Engineer: The target is a T9SS type A sorting domain-containing protein from Flammeovirga, or possibly one domain of it, and the binder is a 73-residue minibinder.

Target sequence: MEMFITRNYYRLLQIIFLLLSVSATKALAQDGEMVISGIYKGANLYVENPMLTDGSFCVNKVIINHSEMQKLPKASAFEIDMEHLKKGQEISVIIFHSNDCVPRILNPNAIRDKGHFQFVELDITEDGLEWETSGEAEEGNFVIMRFEHNSWVEEVIVQGLGTNKLNKYNYKVLHHSGENKYKLKYLEVTGKIYNSSELMHTSSSEQVKFYPNRVTKVLSFTRPVKYEILDQYGKVVLNGNSIEVDCATLNGGKYYFVNYDNKTERFFKK

Starting binder: SMTPKEQGKQFFIEMLAAVFRWQDAVEASGGGKLEEDFAVFKKSLEELAKKYPNADKEEFLKDMEEFYKEIFG

Backbone model:
Amino acid sequence: MEMFITRNYYRLLQIIFLLLSVSATKALAQDGEMVISGIYKGANLYVENPMLTDGSFCVNKVIINHSEMQKLPKASAFEIDMEHLKKGQEISVIIFHSNDCVPRILNPNAIRDKGHFQFVELDITEDGLEWETSGEAEEGNFVIMRFEHNSWVEEVIVQGLGTNKLNKYNYKVLHHSGENKYKLKYLEVTGKIYNSSELMHTSSSEQVKFYPNRVTKVLSFTRPVKYEILDQYGKVVLNGNSIEVDCATLNGGKYYFVNYDNKTERFFKK
Amino acid sequence: SMTPKEQGKQFFIEMLAAVFRWQDAVEASGGGKLEEDFAVFKKSLEELAKKYPNADKEEFLKDMEEFYKEIFG
């Protein structure tokens, strides 16, 4: 030991100083089970394996994805060989252990933390929605939901940036007058769904009106608005987001309904 | 059986674990038992040297930069 130290003293000190700078973040463990999951970066895992008072070792079994690790070393630490895996693939390592001890991952940065998805911030203004997230999957989409006529309807789909950092978004919306309710859904390609809290905004906009109530060619609104035109059977025959509606294609001599500004009104097509 | 290079690697892996146990002990005592805590660590290293008597520690130290990247990169 002393001869080894004198020949390689500075290298050993560098290792010790670097080890002392590592933040000891303990993994969450269930009684007898520890799970490490995330993205494989190409390095093996190194596991601390405490010896119990009876001389046995803490770790009893290791499963890498769906394969059991052969031969557990009788040692206070050991290497989990993962060289057969592809860099960038999703990995789950399950370490089964005695209830009397907790193993420790010596190099936790070997597995990139996928994180848990969260809506970090949600805000709504007269101009639109803004939100921030952490823990996004590589592929995922946001669905902006709007509450209209006692139901949640899809407004738009926004592709997620898919980074493991804080991601920021904005989306311009055309609020109807009065109270508006929104919520966001985050859809991972895996099928996982995350819902935000509800966002409420009272718009200061004047109520939208339309004219004329007997339409020859064009129905006009007092300002740009999202609209639907329904026939007498409730079927949507026109829709859009505009200050004007070209009604030339509608059959004459019939009543129609217009949904706009969270209200429904009737007009006559000549 | 382990080769001398494999014994050297395993020695350093277990030494890393011993360093973390040493840090835990110092933290738990609030620095009030530094000499005792180091003595436990030193004994751990002596036991590891006995466990891996054929370890080629010099050969492993030549690869220390690569090992560091594997652990901390």

Where does the binder sit, and how are its mutants judged?

Analyst: Binder helix 1 lies across target strands bearing Tyr46, Glu48 and Ala77 to Glu79, and reaches the loop at Arg104 and Leu106. Binder helices 1 and 3 also meet the target's hydrophobic N-terminal region. Nothing is measured in a lab: structures and outcomes alike come from computational prediction. Each mutant is compared with the baseline, the best design so far.

Engineer: Does Lys9→Phe, in helix 1, make a better or a worse binder?

Analyst: A worse one, by prediction. The lysine rests against target Tyr46 and forms a salt bridge with target Glu79. Phenylalanine keeps the tyrosine contact but cannot pair with the acid, and binder Glu70 and Ile71 lose touch with that tyrosine. The missing charge pair is a likely cause.

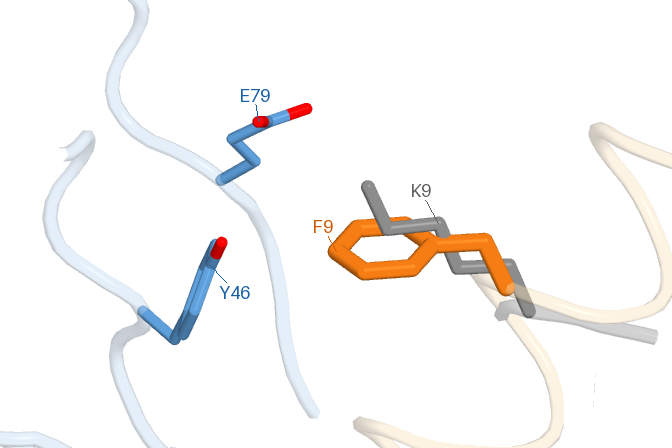
Lys9→Phe beside target Tyr46 and Glu79, with the old side chain gray, the new one orange and target residues blue. Here and below, any dashes link polar atoms that lie close in one sampled model; only those that persist from model to model count as bonds in the text.

Engineer: Does Phe12→Val, on the same helix, improve binding, or is it a liability?

Analyst: Neither; it is predicted to be neutral. Neither side chain makes a consistent target contact here, which may be why the smaller one is tolerated. The baseline keeps phenylalanine.

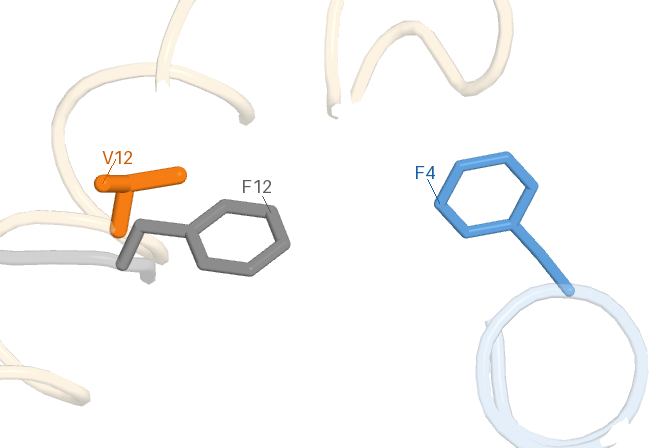
Phe12→Val, shown with target Phe4.

Engineer: Does the Met15→Ile/Ala17→Arg mutant bind less well than the baseline?

Analyst: Yes, it is predicted to bind far less well. In the baseline these helix 1 residues touch target Leu12 and Glu48, respectively. The mutant cannot be placed reliably on the target, so there are no new contacts to interpret. Arginine might be too bulky for the alanine's place, but either mutation could be responsible.

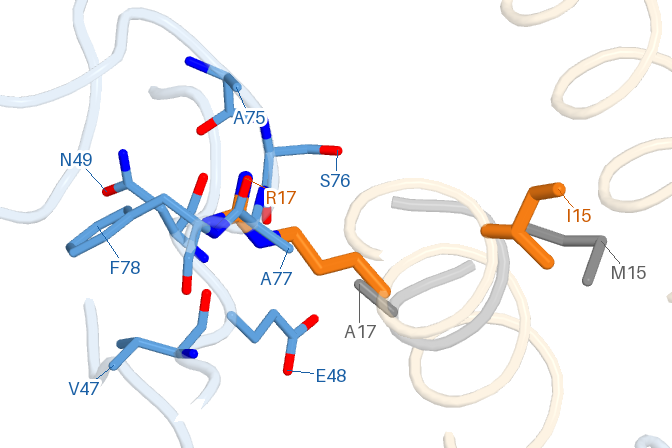
Met15→Ile/Ala17→Arg laid onto the baseline pose, with target Val47 to Asn49 and Ala75 to Phe78.

Engineer: Does Glu70→Lys, in helix 3, make the association less stable?

Analyst: No, computed stability is about the same. The glutamate hydrogen-bonds to target Tyr46 but sits near the like charge of target Glu79. With lysine the pose shifts, and its backbone bonds to target Asn109. Binder Ile13 gains contact with target Glu79, while binder Arg21 loses its salt bridge to target Glu48. Gains and losses may cancel, and the baseline stands.

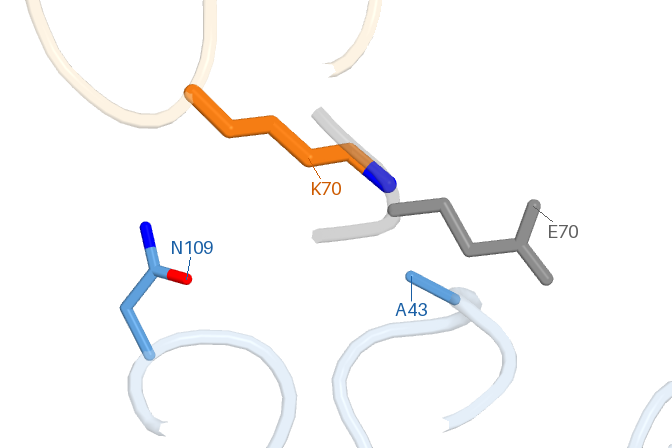
Glu70→Lys with target Ala43 and Asn109, the old binder laid onto the new pose.

Engineer: If helix 2 carried Phe38→Glu, would binding get stronger?

Analyst: Yes, it is expected to. The phenylalanine has no lasting target contact, whereas glutamate hydrogen-bonds to Tyr9 in the target's N-terminal helix. The binder resettles, bringing its Phe12 against target Tyr46 and its Phe60 against target Phe4, while giving up bonds to the target backbone at Lys74 and Ser76. Both the new polar contact and the new seating may help. This mutant becomes the baseline.

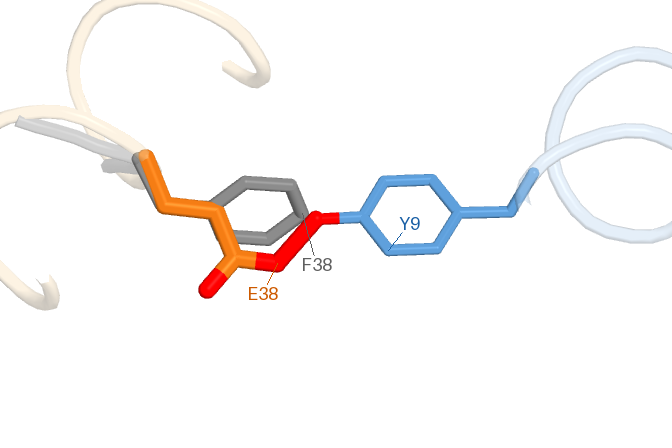
Phe38→Glu with target Tyr9, the old binder laid onto the new pose.

Engineer: How does Ile13→Phe/Phe72→Leu affect the thermodynamic favourability of binding?

Analyst: It goes down sharply in the prediction. In helix 1, Ile13 nestles against target Tyr46, Ala77, Phe78 and Glu79, and phenylalanine meets the same residues. In helix 3, Phe72 leans on target Leu18, while leucine only grazes target Leu19. Binder Phe12 and Phe60 also lose their contacts, though others form. A poorer fit at 13 or less hydrophobic cover at 72 could explain it, but the two are not separated.

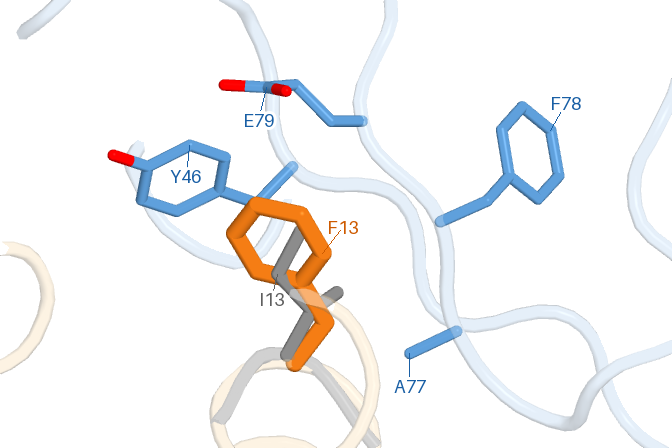
Ile13→Phe with target Tyr46, Ala77, Phe78 and Glu79.

Engineer: Is the binder better or worse with Glu65→Tyr, in helix 3?

Analyst: Neither; predicted binding stays comparable. The glutamate's salt bridge with target Arg11 disappears and tyrosine finds no stable partner, so that bridge seems to contribute little. The mutation is not kept.

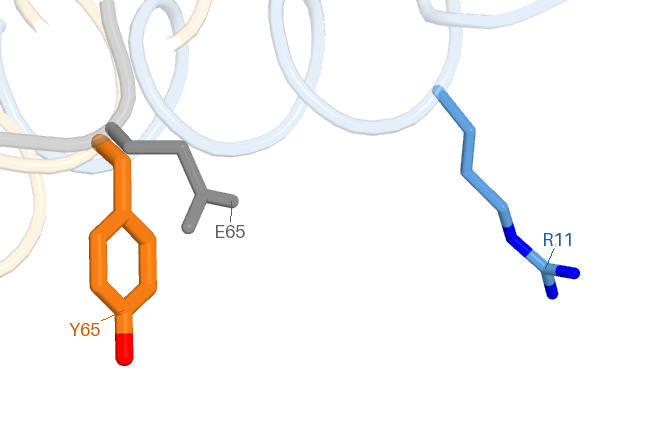
Glu65→Tyr with target Arg11.

Engineer: Is Gln23→Trp, in helix 1, an improvement or a liability?

Analyst: It is modelled as neutral. Glutamine touches target Leu20, and the larger indole reaches target Ile16 as well. Binder Ala17 and Phe67 also gain contacts, yet the added packing brings no clear advantage, and glutamine stays.

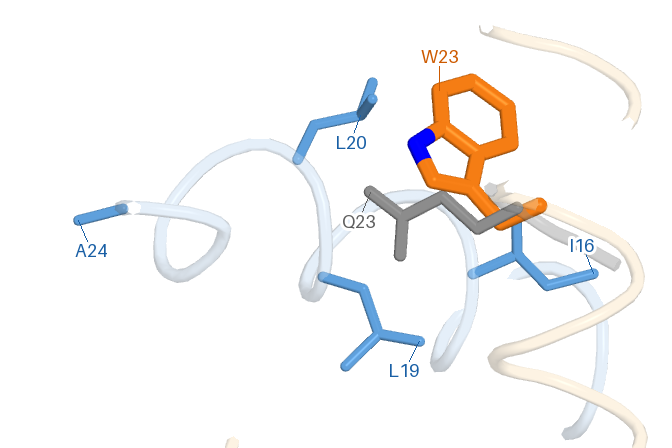
Gln23→Trp with target Ile16, Leu19, Leu20 and Ala24.

Engineer: Does the helix 3 mutant Leu61→Trp/Met64→Tyr bind less well than the baseline?

Analyst: No, it is predicted to bind just as well. The leucine contacts target Phe4, and the methionine only brushes target Arg11. Tryptophan spreads over target Phe4, Asn8, Arg11 and Leu12, while tyrosine bonds to the backbone of target Arg11 and lies against Leu12 and Ile15. The contacts do not explain why this broader footprint fails to help. The baseline is unchanged.

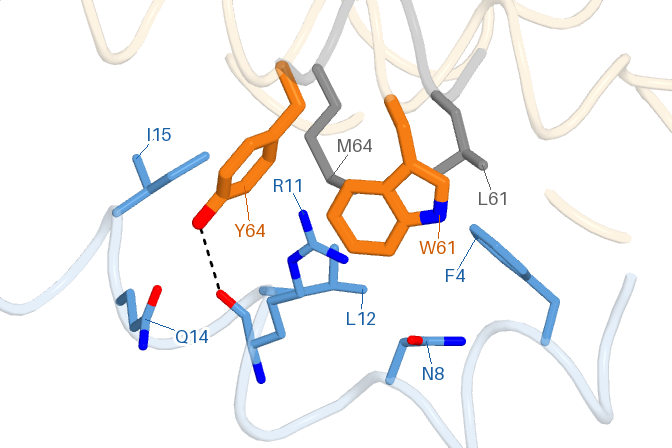
Leu61→Trp/Met64→Tyr with target Phe4, Asn8, Arg11, Leu12, Gln14 and Ile15.

Engineer: Does Phe20→Ile/Glu70→Phe destabilise the association?

Analyst: Yes, the modelled association is less stable. In helix 1, Phe20 spans target Leu19, Arg104 and Leu106, and the shorter isoleucine no longer reaches Leu19. In helix 3, position 70 trades a backbone hydrogen bond with target Asn109 for packing against Asn109 and Ala110. Losing the ring's reach at 20 is a plausible cost, though neither mutation is seen alone.

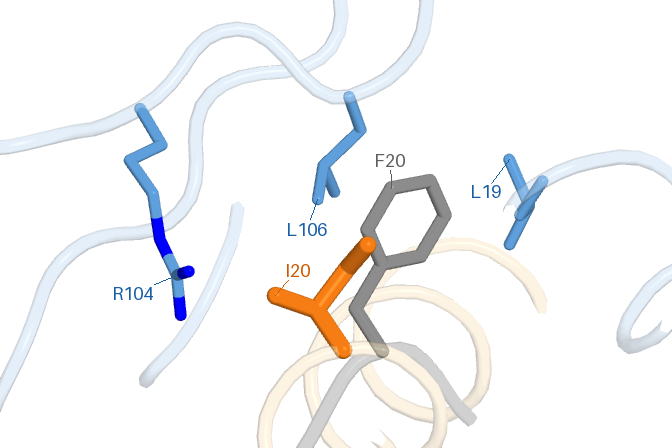
Phe20→Ile with target Leu19, Arg104 and Leu106.

Engineer: Would binding get stronger with Phe67→Tyr, in helix 3?

Analyst: Yes, predicted binding strengthens. Phenylalanine touches target Asn107, yet tyrosine holds no consistent contact in this mutant, so the local contacts do not explain the gain. The pose moves: binder Glu14 bonds to the backbone of target Ser76, and binder Ala17 and Phe20 meet target Glu48 and Ala24, while binder Phe12 and Ile13 lose some packing. The effect may be indirect. Tyr67 joins Glu38 in the baseline.

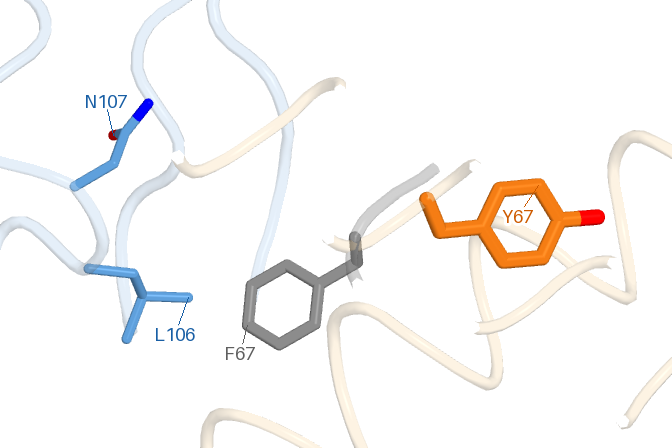
Phe67→Tyr with target Leu106 and Asn107.

Engineer: What does Lys57→His, also in helix 3, do to the favourability of binding?

Analyst: Computed favourability goes down. Both side chains touch target Phe4, but distant polar links vanish: binder Lys9 to target Tyr46, binder Glu14 to the backbone of target Ser76, and binder Arg21 to target Glu48. Some packing is gained, apparently too little to compensate. Lysine stays.

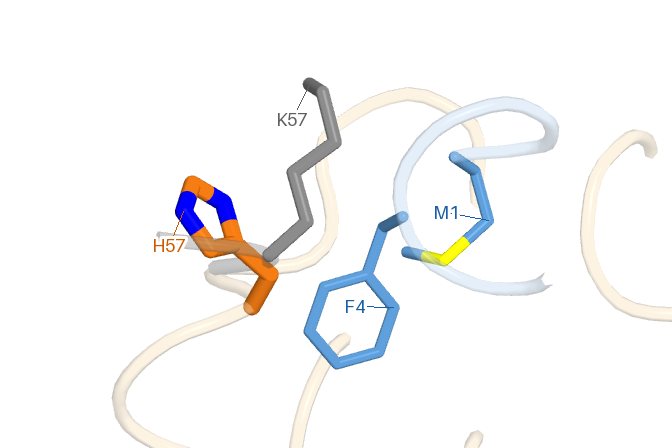
Lys57→His with target Met1 and Phe4.

Engineer: Does Tyr68→Leu/Ile71→Glu, near the end of helix 3, make a better or a worse binder?

Analyst: A better one, by prediction. As the binder repositions, residue 68 moves from target Leu19 to Leu12 and Ile16, an aliphatic surface that should suit leucine. Binder Ile71 touches target Tyr46 and Asn107, with a backbone bond to the latter. Glutamate instead lies along target Asn107 and Asn109 and hydrogen-bonds to the Asn109 backbone. Each seems matched to its surroundings, but the credit belongs to the pair, and both enter the baseline.

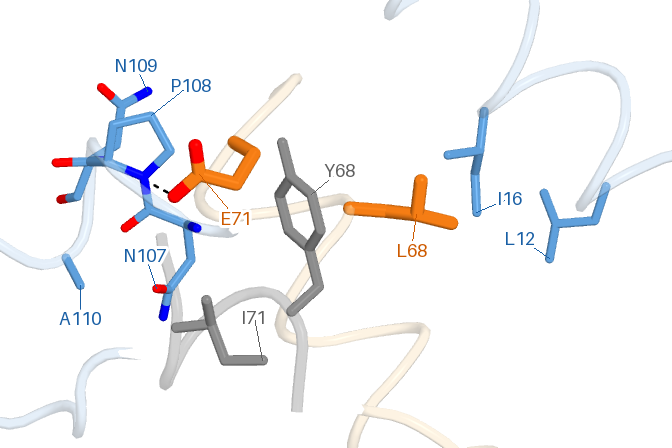
Tyr68→Leu/Ile71→Glu with target Leu12, Ile16 and Asn107 to Ala110, the old binder laid onto the new pose.

Engineer: Does Asp24→Leu/Glu71→Asp improve binding, or is it a liability?

Analyst: It is a large predicted liability. In helix 1, Asp24 forms a salt bridge with target Arg104, and leucine offers no lasting contact in its place. In helix 3, the shorter aspartate loses the bond to the target Asn109 backbone and only skims target Leu18 and Asn109. Binder Arg21 regains its bridge to target Glu48, but one or both of those losses probably outweigh it.

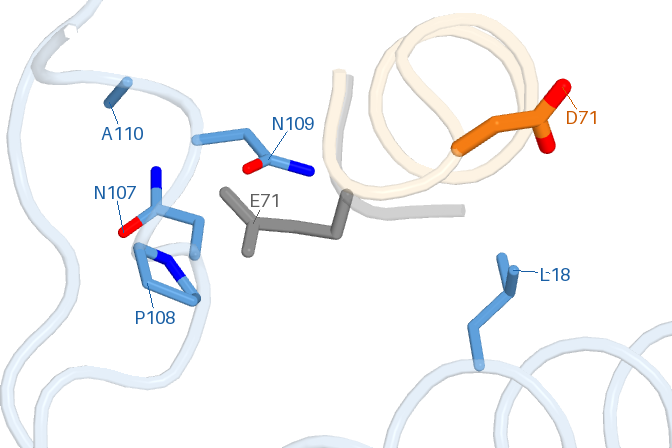
Glu71→Asp with target Leu18 and Asn107 to Ala110.

Engineer: Does the Gln23→Lys mutant bind less well than the baseline?

Analyst: No, it is expected to bind about as well. This helix 1 glutamine now rests against target Phe17 and Ser21. Lysine keeps the Phe17 contact and bonds to that residue's backbone. Together with the tryptophan result, this suggests a tolerant position. The baseline keeps glutamine.

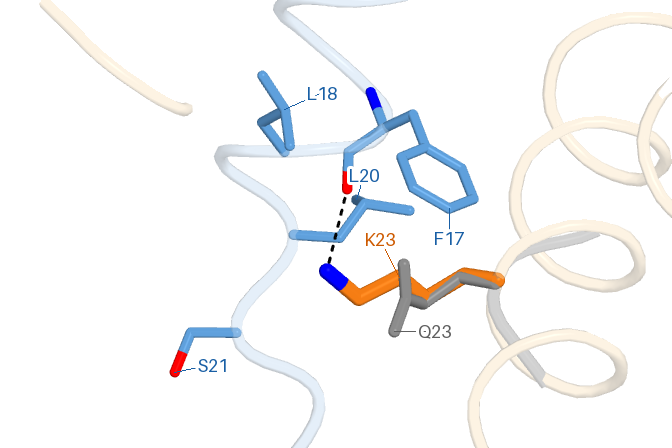
Gln23→Lys with target Phe17, Leu18, Leu20 and Ser21.

Engineer: Does Phe11→Asn/Phe20→Trp, in helix 1, make the association less stable?

Analyst: Yes, far less stable in the prediction. Binder Phe11 covers target Met1 and Ile5, which the small, polar asparagine fails to hold. Binder Phe20 now meets target Leu20, Arg104 and Leu106, and tryptophan retains only Leu106. The pose shifts, and binder Glu38 loses its hydrogen bond, which in this baseline goes to target Tyr10. Lost hydrophobic cover and an ill-fitting larger ring could both contribute.

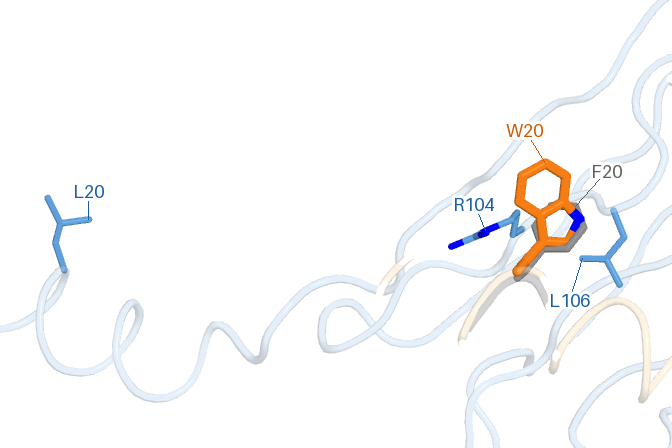
Phe20→Trp with target Leu20, Arg104 and Leu106.

Engineer: Which design ranks best overall?

Analyst: The one carrying Phe38→Glu/Phe67→Tyr/Tyr68→Leu/Ile71→Glu. It is predicted to bind far better than the start, and its interface is modelled with confidence.

Its sequence: SMTPKEQGKQFFIEMLAAVFRWQDAVEASGGGKLEEDEAVFKKSLEELAKKYPNADKEEFLKDMEEYLKEEFG

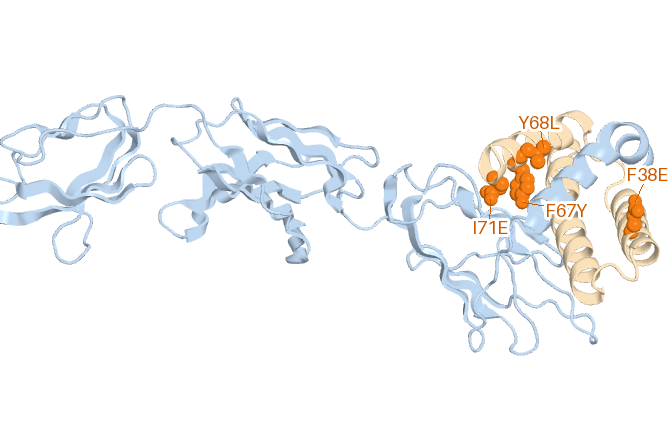
The whole final complex, with the target pale blue, the binder pale orange and the side chains that differ from the start as orange spheres.

Engineer: What does this target want from a binder?

Analyst: The predictions favour well-fitted hydrophobic side chains flanked by specific polar ones. Binder Ile13 sits on the target strands around Tyr46 and Phe78, and binder Phe20 links the target's N-terminal helix to Arg104 and Leu106. Binder Phe11, Leu68 and Phe72 cover hydrophobic parts of that helix.

Among polar residues, they favour binder Lys9 facing target Glu79, Asp24 facing target Arg104, Glu38 beside the target's Tyr9 or Tyr10, and a glutamate at 71 long enough to reach the target Asn109 backbone. They also prefer lysine to histidine at binder position 57, and tyrosine at 67, which in the final complex bonds to the backbone of target Leu106.

They argue against removing the charge at binder position 9 or 24, resizing 13, 20 or 72, shortening 71, making 11 small and polar, or combining Ile15 with Arg17. Apart from position 9, those warnings rest on paired mutations, so individual blame is uncertain. Binder positions 12, 23, 61, 64 and 65 tolerate the substitutions tried, as 70 does lysine, but extra bulk and contact at 23, 61 and 64 bring no predicted gain.